# Fitting an antibody to the Tol-pal system-associated acyl-CoA thioesterase

On a loop of the Tol-pal system-associated acyl-CoA thioesterase from Pseudomonadota sits an aspartate with mixed company: a lysine from our antibody's light chain and another aspartate from its heavy chain. Around it lies a site of hydrophobic strand residues and scattered charges. All structures and binding outcomes here are computed predictions, not measurements.

Target: MTAKAHILPLRVYYEDTDAAGVVYHANYLRFMERGRAEFLRELGHDLTALRAGSGINWAVKRLAIEYIAPGRLDDALLVVTTVEALRGASVDLRQQVKRGDTMLTDSTLTLVCMNEAGRPVRLPSDARRALGERTTADRDDVTPD

Starting antibody Fv: VH: QVQLVQSGAEVKKPGSSVKVSCKASGGSFRSHIVSWVRQAPGQGLEWMGWIIIHVGDTNYAQKFQGRVIITADESSNTAYMELNSLKSEDTAVYYCAKISYTLDITKPPSDLEIDIIWGQGTMVTVSS VL: DIVLTQTPLSLPVSLGDQASISCRSSQSLVDKDGNIFLHWYLQKPGQSPKLLIYKVSNRASGVPDRFSGSGSGTDFTLKISRVEAEDLGVYFCSQHLFFGTETFGAGTKLELK

Predicted starting complex, target first:
Amino acid sequence: MTAKAHILPLRVYYEDTDAAGVVYHANYLRFMERGRAEFLRELGHDLTALRAGSGINWAVKRLAIEYIAPGRLDDALLVVTTVEALRGASVDLRQQVKRGDTMLTDSTLTLVCMNEAGRPVRLPSDARRALGERTTADRDDVTPD
Amino acid sequence: QVQLVQSGAEVKKPGSSVKVSCKASGGSFRSHIVSWVRQAPGQGLEWMGWIIIHVGDTNYAQKFQGRVIITADESSNTAYMELNSLKSEDTAVYYCAKISYTLDITKPPSDLEIDIIWGQGTMVTVSS
Amino acid sequence: DIVLTQTPLSLPVSLGDQASISCRSSQSLVDKDGNIFLHWYLQKPGQSPKLLIYKVSNRASGVPDRFSGSGSGTDFTLKISRVEAEDLGVYFCSQHLFFGTETFGAGTKLELK
């Protein structure tokens, strides 16, 4: 079990900022999504390939975000992703956007694995294993939501 | 456990170009930064530039601006450094280094952890 | 441009000695958020550099606790409490601005007297 978070470095570009010169609050969600995509790719789970092969896709079920400090044009940001819990059909993540050691946002979210009918389905076994190796908690709970 | 394996030594004539490769083995480097640093014989370390792999964004040292091109091929986990218009002063060992960031998640919120691993180096000799 | 000045450039020692190496920056390395990305490397003969200390005082994985780093602002120090044969080589300090430039000190050769 690894105790290390996944970190995606990225830079704030002009299109990410609003008229006040700071990152528009909704764009943090886009940064976080890129972080999740790269995290899963490193674990060997290309989201596009998974959907095409099995008709399964990931959806955000729930997200809570705290905006702590502003990001600005040309800032160098880190998207931090940790796995907090695994269930049968879902994974709870914590995602932070940082500038160096300074936290800009802190969020928790639940991803759910769904079929074409929009119903939760069990995580594929290889995805469950890879995510379990990254979980912060010592949890026995693998039941569906 | 990512290891960086660089291409072999090269002997080049002045005015030509060299392209050094740096392949990550044992893992992906797509979410990382690759820095290029050279060391002339008996000299210190000289930064050339870096690339943020997943975006392709680069930054070059002023000394090398216009002569250096840093690229990556994400499908092969390989970064490249190309140095043009070679001079005898460019004789050096060229290193790639991968910069990784993480946090120890078993502890209360903590400071950013940084890991930097280096390739074995590539000797480039420019002789007239 | 940031210049890192290391002293001494050569440090002759006997095994078991305490060693201290200084790195001075031409300007403060404290960024707008209070971060300091100042690192120390050891390069043994014929080898690539290896990270010893990151962010002033944090030992990299596998680095013995006889190595310690300290400092603030413009003045930084690497200490070796008891030099061993495997510690011989050239020590570099470096800095990087996050997504900016990188700079290296000229090096300090730790060698047997």
């Amino acid at each position: 079990m690894t105790a290390k978070a996944h970190i995606l470095p990225l830079r704030v570009y002009y299109e990410d900022t609003d008229a006040a010169g700071v990152v528009y609050h909704a764009n943090y969600l886009r940064f976080m999504e890129r972080g999740r995509a790269e995290f899963l790719r490193e674990l060997g789970h290309d989201l596009t390939a998974l959907r095409a092969g099995s008709g399964i896709n990931w959806a955000v079920k729930r997200l809570a975000i705290e905006y702590i400090a502003p990001g600005r044009l040309d800032d160098a940001l880190l998207v931090v992703t940790t796995v907090e819990a695994l269930r049968g059909a879902s994974v709870d993540l914590r995602q932070q956007v940082k500038r160096g050691d300074t936290m800009l946002t802190d969020s928790t979210l639940t991803l759910v694995c769904m079929n074409e009918a929009g119903r939760p389905v069990r995580l594929p076994s290889d995805a469950r294993r890879a995510l379990g190796e990254r979980t912060t908690a010592d949890r026995d709970d693998v039941t569906p939501d | 456990q990512v290891q960086l394996v660089q291409s072999g030594a090269e002997v080049k004539k002045p005015g030509s170009s060299v392209k050094v490769s740096c392949k990550a083995s044992g893992g992906s480097f797509r979410s990382h930064i690759v820095s290029w640093v050279r060391q002339a014989p008996g000299q210190g370390l000289e930064w050339m530039g870096w690339i943020i792999i997943h975006v392709g964004d680069t930054n070059y040292a002023q000394k090398f601006q216009g002569r250096v091109i840093i690229t990556a091929d994400e499908s092969s986990n390989t970064a490249y450094m190309e140095l043009n218009s070679l001079k005898s002063e460019d004789t050096a060992v060229y290193y790639c280094a991968k910069i990784s960031y993480t946090l120890d998640i078993t502890k209360p919120p903590s400071d950013l952890e940084i890991d930097i691993i280096w390739g074995q180096g590539t000797m480039v000799t420019v002789s007239s | 441009d940031i210049v890192l000045t290391q002293t001494p450039l050569s440090l002759p020692v006997s095994l078991g000695d305490q060693a201290s190496i200084s790195c001075r920056s031409s300007q403060s390395l404290v960024d707008k958020d209070g971060n300091i990305f100042l690192h120390w490397y050891l390069q043994k003969p014929g080898q690539s550099p290896k990270l010893l200390i990151y962010k002033v005082s944090n030992r990299a994985s596998g680095v013995p606790d006889r190595f310690s780093g300290s400092g603030s602002g413009t003045d930084f120090t690497l200490k070796i409490s008891r030099v061993e044969a495997e510690d011989l080589g050239v020590y570099f300090c470096s800095q990087h601005l996050f997504f900016g430039t990188e700079t290296f000190g000229a090096g300090t050769k730790l060698e047997l007297k």

Antibody residues carry H: (heavy) or L: (light) and are numbered sequentially along each chain. Target residues have no prefix. Each mutant is built on the best design so far and compared with it, and its mutations carry forward only if it ranks higher.

## CDR-H3 and CDR-H1

Problem: H:Pro109 has no steady contact with the target. Does H:P109D matter?

Solution: The mutant ranks higher and is kept. H:Asp109 finds no steady partner either, so its own contacts do not explain the gain. Elsewhere, H:Ser28 gains a hydrogen bond to Glu42.

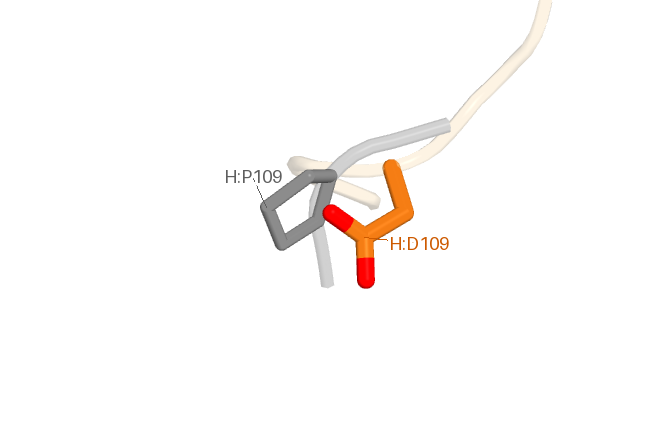
H:P109D, old side chain gray and new orange; target residues, blue in close-ups, are too distant to appear. Throughout, dashed lines are the polar contacts of just the one model drawn; the description keeps to bonds found in a majority of the models.

Problem: H:Ile105 lies against Ala3, Ala5, Thr82 and Thr136. What does H:I105V do?

Solution: The ranking holds about level, so isoleucine stays. Valine keeps those neighbours and the backbone hydrogen bond to Ala3, suggesting the extra carbon is dispensable.

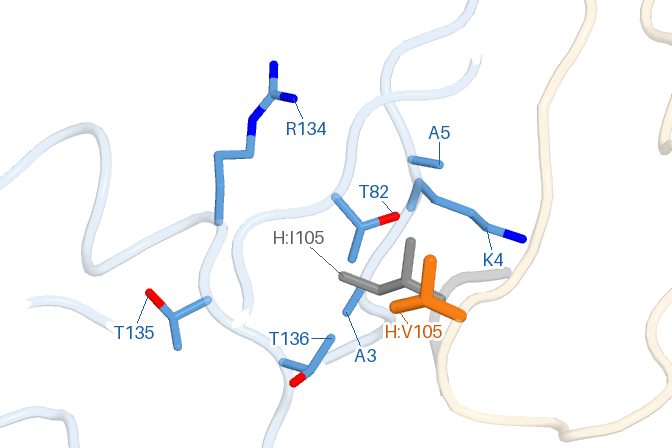
H:I105V beside Ala3, Ala5, Thr82 and Thr136.

Problem: H:Ser28 hydrogen-bonds to Glu42, H:Arg30 forms a salt bridge with Glu38, and H:Thr58 grazes Arg11. How does H:S28L + H:R30F + H:T58I fare?

Solution: Predicted binding is far weaker. Leucine rests on Glu42, phenylalanine on Arg41, and isoleucine has no steady partner. Replacing polar bonds with greasy contacts probably suits this charged helix poorly.

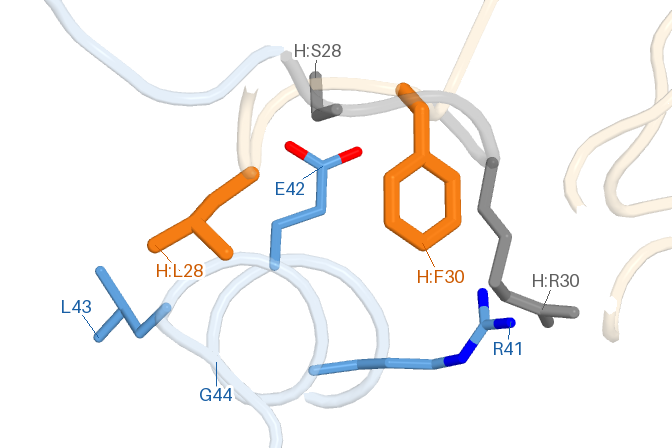
H:R30F + H:S28L near Arg41 and Glu42, with the old binder overlaid.

Problem: H:Arg30 pairs with Glu38, H:Leu112 contacts Leu78, and L:Asn35 skims Arg99 through Asp101. What about H:R30K + H:L112V + L:N35K?

Solution: It ranks lower. The salt bridge and Leu78 contact survive, and L:Lys35 meets Asp101. Losses elsewhere, including the H:Leu103 contact with Ile7, may contribute.

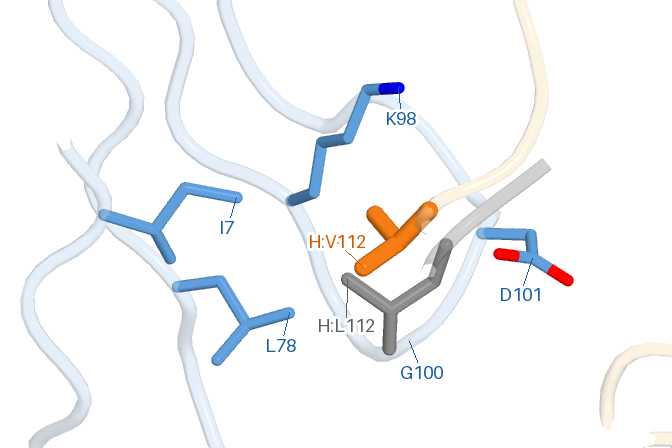
H:L112V with Ile7, Leu78 and Asp101.

## CDR-H3 and the target's N-terminus

Problem: H:Leu103 sits on Ile7 and Val80, while H:Asp104 and H:Thr106 brush the N-terminus. What follows from H:L103I + H:D104P + H:T106D?

Solution: The modelled interface improves, and all three carry forward. Isoleucine keeps leucine's contacts, H:Asp106 meets Thr2, and H:Asp109 now forms a salt bridge with Arg94. Proline may stiffen the loop usefully, though its effect is not isolated.

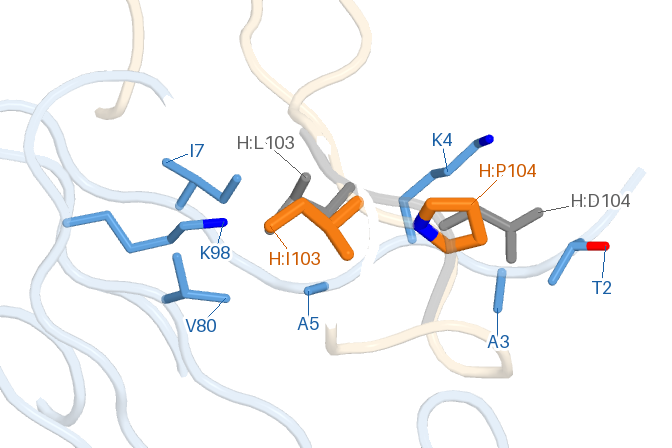
H:L103I + H:D104P along Thr2 to Ala5, Ile7 and Val80.

Problem: H:Pro104 skims the N-terminus, H:Ile105 touches Ala3 through Ala5, Arg134 and Thr136, and H:Asp109 pairs with Arg94. Where does H:P104D + H:I105V + H:D109P rank?

Solution: Far lower. H:Asp104 reaches Thr2, but the Arg94 bridge disappears. Since valine alone is neutral earlier, the reversions at H:104 and H:109 are the likelier causes.

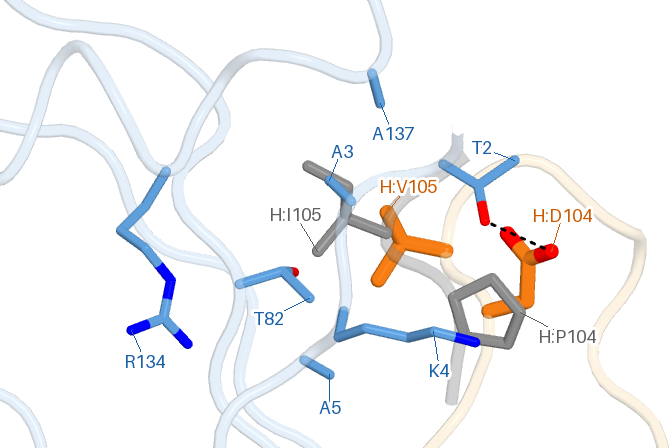
H:I105V + H:P104D near Thr2, Ala3, Ala5 and Thr82.

Problem: H:Arg30 bridges to Glu38, H:Ser110 grazes Lys98, and H:Leu112 covers Leu78 and Gly100. What happens with H:R30Q + H:S110E + H:L112Y?

Solution: Predicted binding weakens sharply. The antibody's placement is too uncertain for its contacts to explain why.

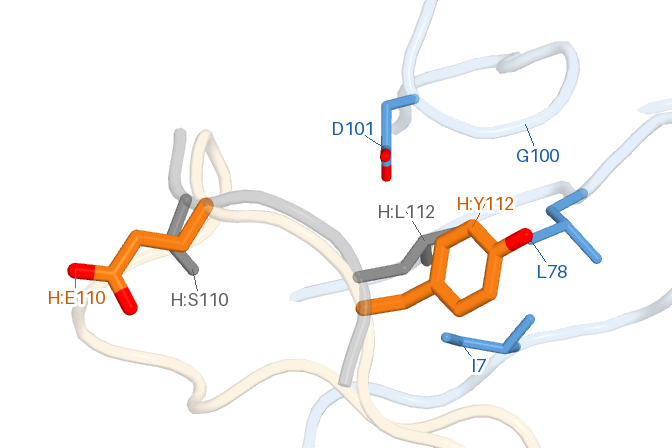
H:L112Y + H:S110E with Ile7, Leu78, Gly100 and Asp101.

Problem: H:Asp106 leans on Thr2. How does H:D106Y compare?

Solution: The mutant ranks lower, although tyrosine touches both Thr2 and Thr136. A small or acidic side chain may suit this spot better than added contact area does.

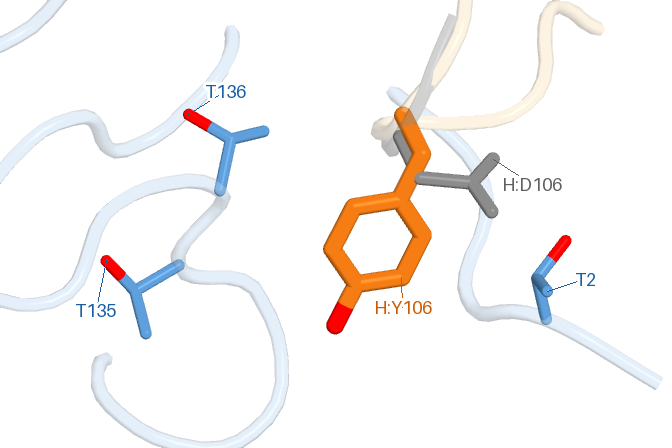
H:D106Y beside Thr2, Thr135 and Thr136.

## The heavy-chain loops across helix and strand

Problem: H:Arg30 pairs with Glu38, H:His54 contacts Leu8 and bonds to the Pro9 backbone, and H:Asp106 touches Thr2. What does H:R30E + H:H54W + H:D106Q bring?

Solution: The modelled interface deteriorates badly. Glutamate has no steady contact, tryptophan turns to Glu38 and Arg41, and glutamine just reaches Thr136. Repulsion from Glu38 and the lost Pro9 bond are both plausible costs.

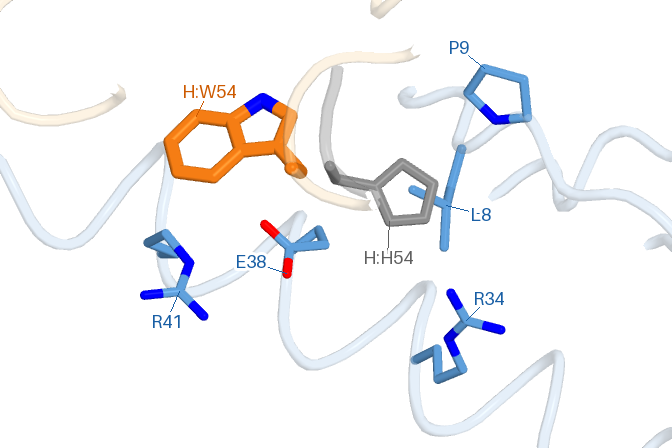
H:H54W among Leu8, Pro9, Glu38 and Arg41.

Problem: H:Ser31 hydrogen-bonds to His6, while H:Ile103 and H:Ile105 pair backbones with Ala5 and Ala3. What comes of H:S31V + H:I103L + H:I105Y?

Solution: Predicted binding is weaker. The antibody shifts, bringing H:Val31 to Ile68 and H:Leu103 to Leu29 and Ile65. Leucine fits the original site in earlier designs, so suspicion falls on the bulky tyrosine or the valine.

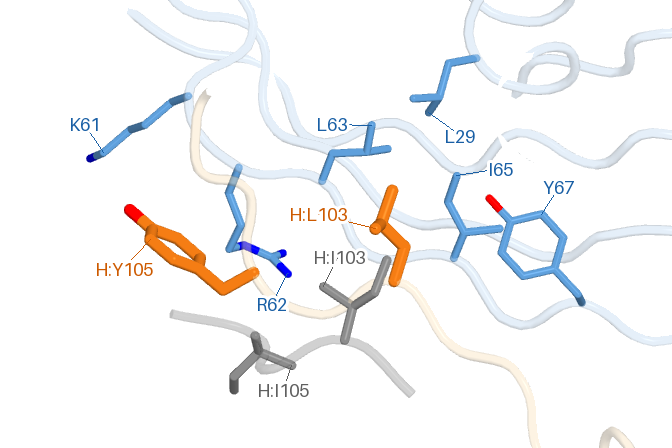
H:I105Y + H:I103L near Leu29, Arg62, Leu63 and Ile65, with the old binder overlaid.

## The light chain and CDR-H2

Problem: H:Pro108 brushes Arg94 and Gln96, L:Phe37 skims Gly100, and L:Lys55 forms a salt bridge with Asp101. How does H:P108Y + L:F37V + L:K55Y do?

Solution: It ranks much lower. H:Tyr108 settles against Arg94 and Gln96, but both light-chain positions lose touch. The missing salt bridges, to Asp101 and from H:Asp109 to Arg94, probably outweigh the new packing.

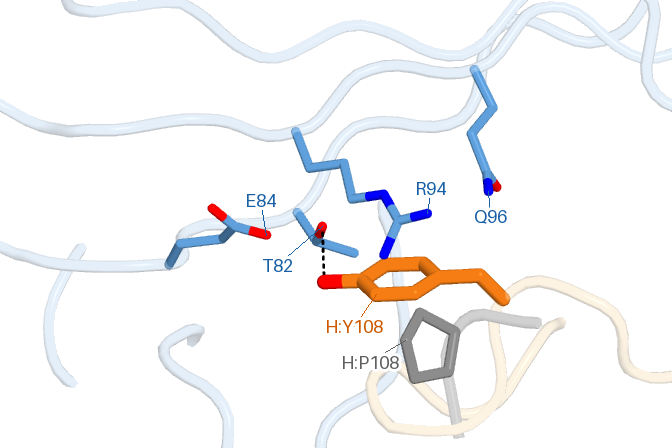
H:P108Y with Arg94 and Gln96.

Problem: H:His54 meets Leu8 and Pro9, L:Phe98 covers Ala76, Leu78 and Gly100, and L:Phe99 touches Pro9 and Ala76. What about H:H54Y + L:F98L + L:F99L?

Solution: Predicted binding is stronger, making this the best design so far. Tyrosine keeps the Pro9 hydrogen bond and adds contact with Glu38. L:Leu98 retains Ala76 and Leu78, while L:Leu99 nestles against Leu10, Arg11 and Ala76. Leucines may follow these strands better than flat rings, though the tyrosine could equally be responsible.

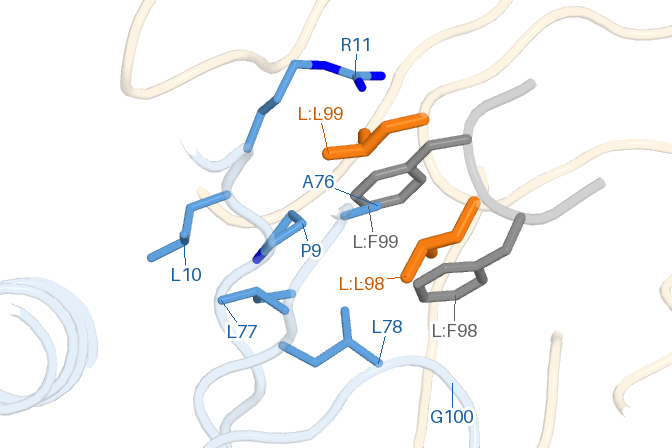
L:F99L + L:F98L against Leu10, Arg11, Ala76 and Leu78.

Problem: H:Tyr54 bonds to Pro9, L:Lys55 pairs with Asp101, and the L:Leu99 backbone bonds to Arg11. What is the effect of H:Y54I + L:K55H + L:L99Y?

Solution: The modelled interface deteriorates severely, and all those bonds vanish. Isoleucine's side chain cannot hydrogen-bond, histidine is short and mostly neutral, and tyrosine only grazes Arg11 and Ala76. Each could contribute.

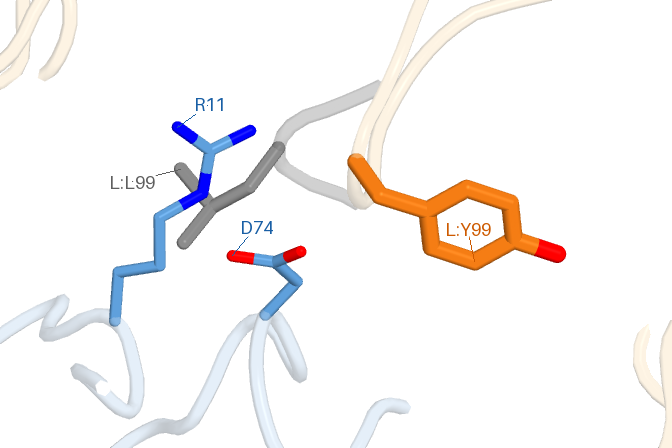
L:L99Y near Arg11 and Asp74, with the old binder overlaid.

Problem: H:Val55 has no steady partner, H:Asp57 hydrogen-bonds to Tyr13, and H:Ile105 lies between the target's terminal segments. Where does H:V55N + H:D57E + H:I105V land?

Solution: It ranks higher, and all three are kept. H:Glu57 holds Tyr13 and adds a salt bridge to Arg11, while asparagine stays free and valine touches less than isoleucine. Glutamate's longer reach is a plausible cause, untested alone.

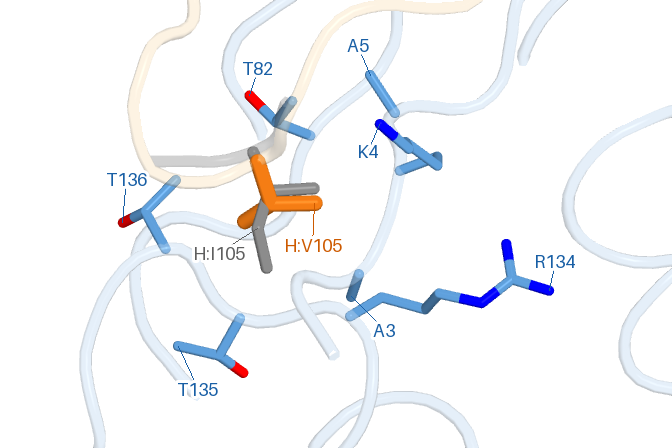
H:I105V with Ala3, Lys4 and Thr136.

## In and around CDR-H3

Problem: H:Ser31 lightly touches His6 through Pro9 and Glu42, H:Thr102 rests on Lys4, and L:Phe37 skims Gly100. Does H:S31T + H:T102L + L:F37Y change anything?

Solution: Predicted binding is about the same, so none is adopted. Threonine meets Leu8 and Glu38, leucine keeps Lys4, and tyrosine remains peripheral. These positions seem to have some latitude.

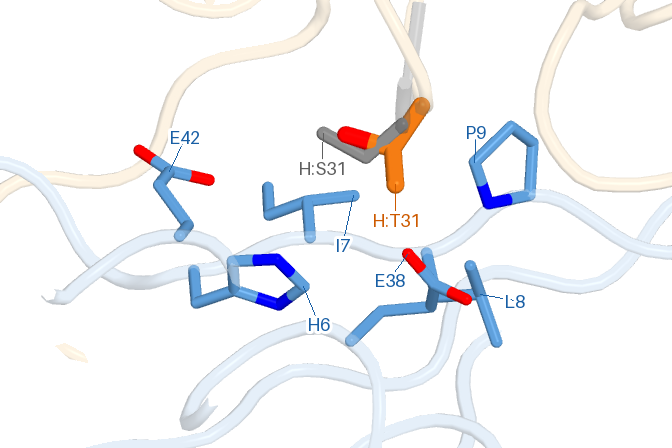
H:S31T near His6, Leu8, Glu38 and Glu42.

Problem: H:Trp50 grazes Arg11, H:Asp109 pairs with Arg94, and H:Asp111 sits against the like-charged Asp101. How does H:W50K + H:D109W + H:D111F fare?

Solution: The mutant ranks lower. Lysine has no steady contact, and the new aromatics scarcely reach the target. Losing the Arg94 bridge may cost more than relieving the charge repulsion returns.

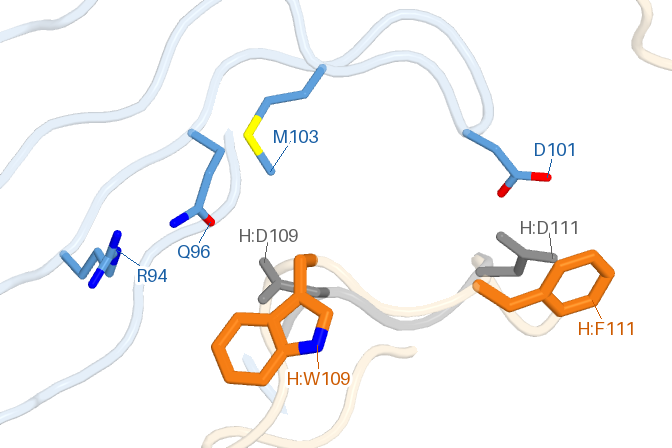
H:D109W + H:D111F with Arg94, Asp101 and Met103.

Problem: H:Ser100 makes no lasting target contact. What does H:S100D do?

Solution: The ranking is essentially unchanged, and serine stays. Aspartate also lacks a partner, which may be why it matters little.

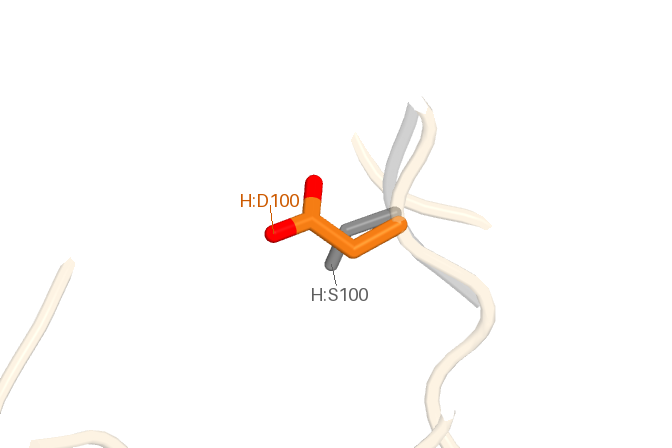
H:S100D, with no target residue near enough to draw.

## What this target wants

The best design overall ranks far above the start. It carries H:H54Y + H:V55N + H:D57E + H:L103I + H:D104P + H:I105V + H:T106D + H:P109D + L:F98L + L:F99L.

Final sequences: VH: QVQLVQSGAEVKKPGSSVKVSCKASGGSFRSHIVSWVRQAPGQGLEWMGWIIIYNGETNYAQKFQGRVIITADESSNTAYMELNSLKSEDTAVYYCAKISYTIPVDKPDSDLEIDIIWGQGTMVTVSS VL: DIVLTQTPLSLPVSLGDQASISCRSSQSLVDKDGNIFLHWYLQKPGQSPKLLIYKVSNRASGVPDRFSGSGSGTDFTLKISRVEAEDLGVYFCSQHLLLGTETFGAGTKLELK

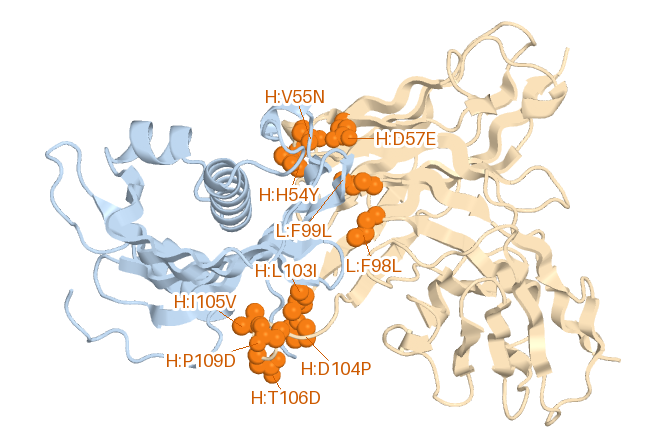
The final complex, target pale blue and antibody pale orange, with changed side chains as orange spheres.

The predictions favor a CDR-H3 that pairs backbones with Ala3 and Ala5, using modest aliphatic side chains at H:103 and H:105, alongside H:Pro104 and H:Asp106. Hydrophobic residues cover the strands: H:Tyr101, H:Leu112 and L:Leu98 on Leu78, and L:Leu99 on Leu10 and Ala76. At H:54, the favored side chain both packs against Leu8 and donates a hydrogen bond to Pro9.

Around this core, the predictions favor complementary charges: H:Arg30 for Glu38, H:Glu57 for Arg11, H:Asp109 for Arg94 and L:Lys55 for Asp101. Salt bridges from H:Glu113, L:Lys32 and L:Asp33 remain in the final model but are untested.

Avoid trading charge pairs for hydrophobic bulk, and be wary of large rings at H:105 and H:106. Most of these preferences are inferred from grouped mutations, but H:D106Y alone shows that touching more of the target can still mean weaker predicted binding.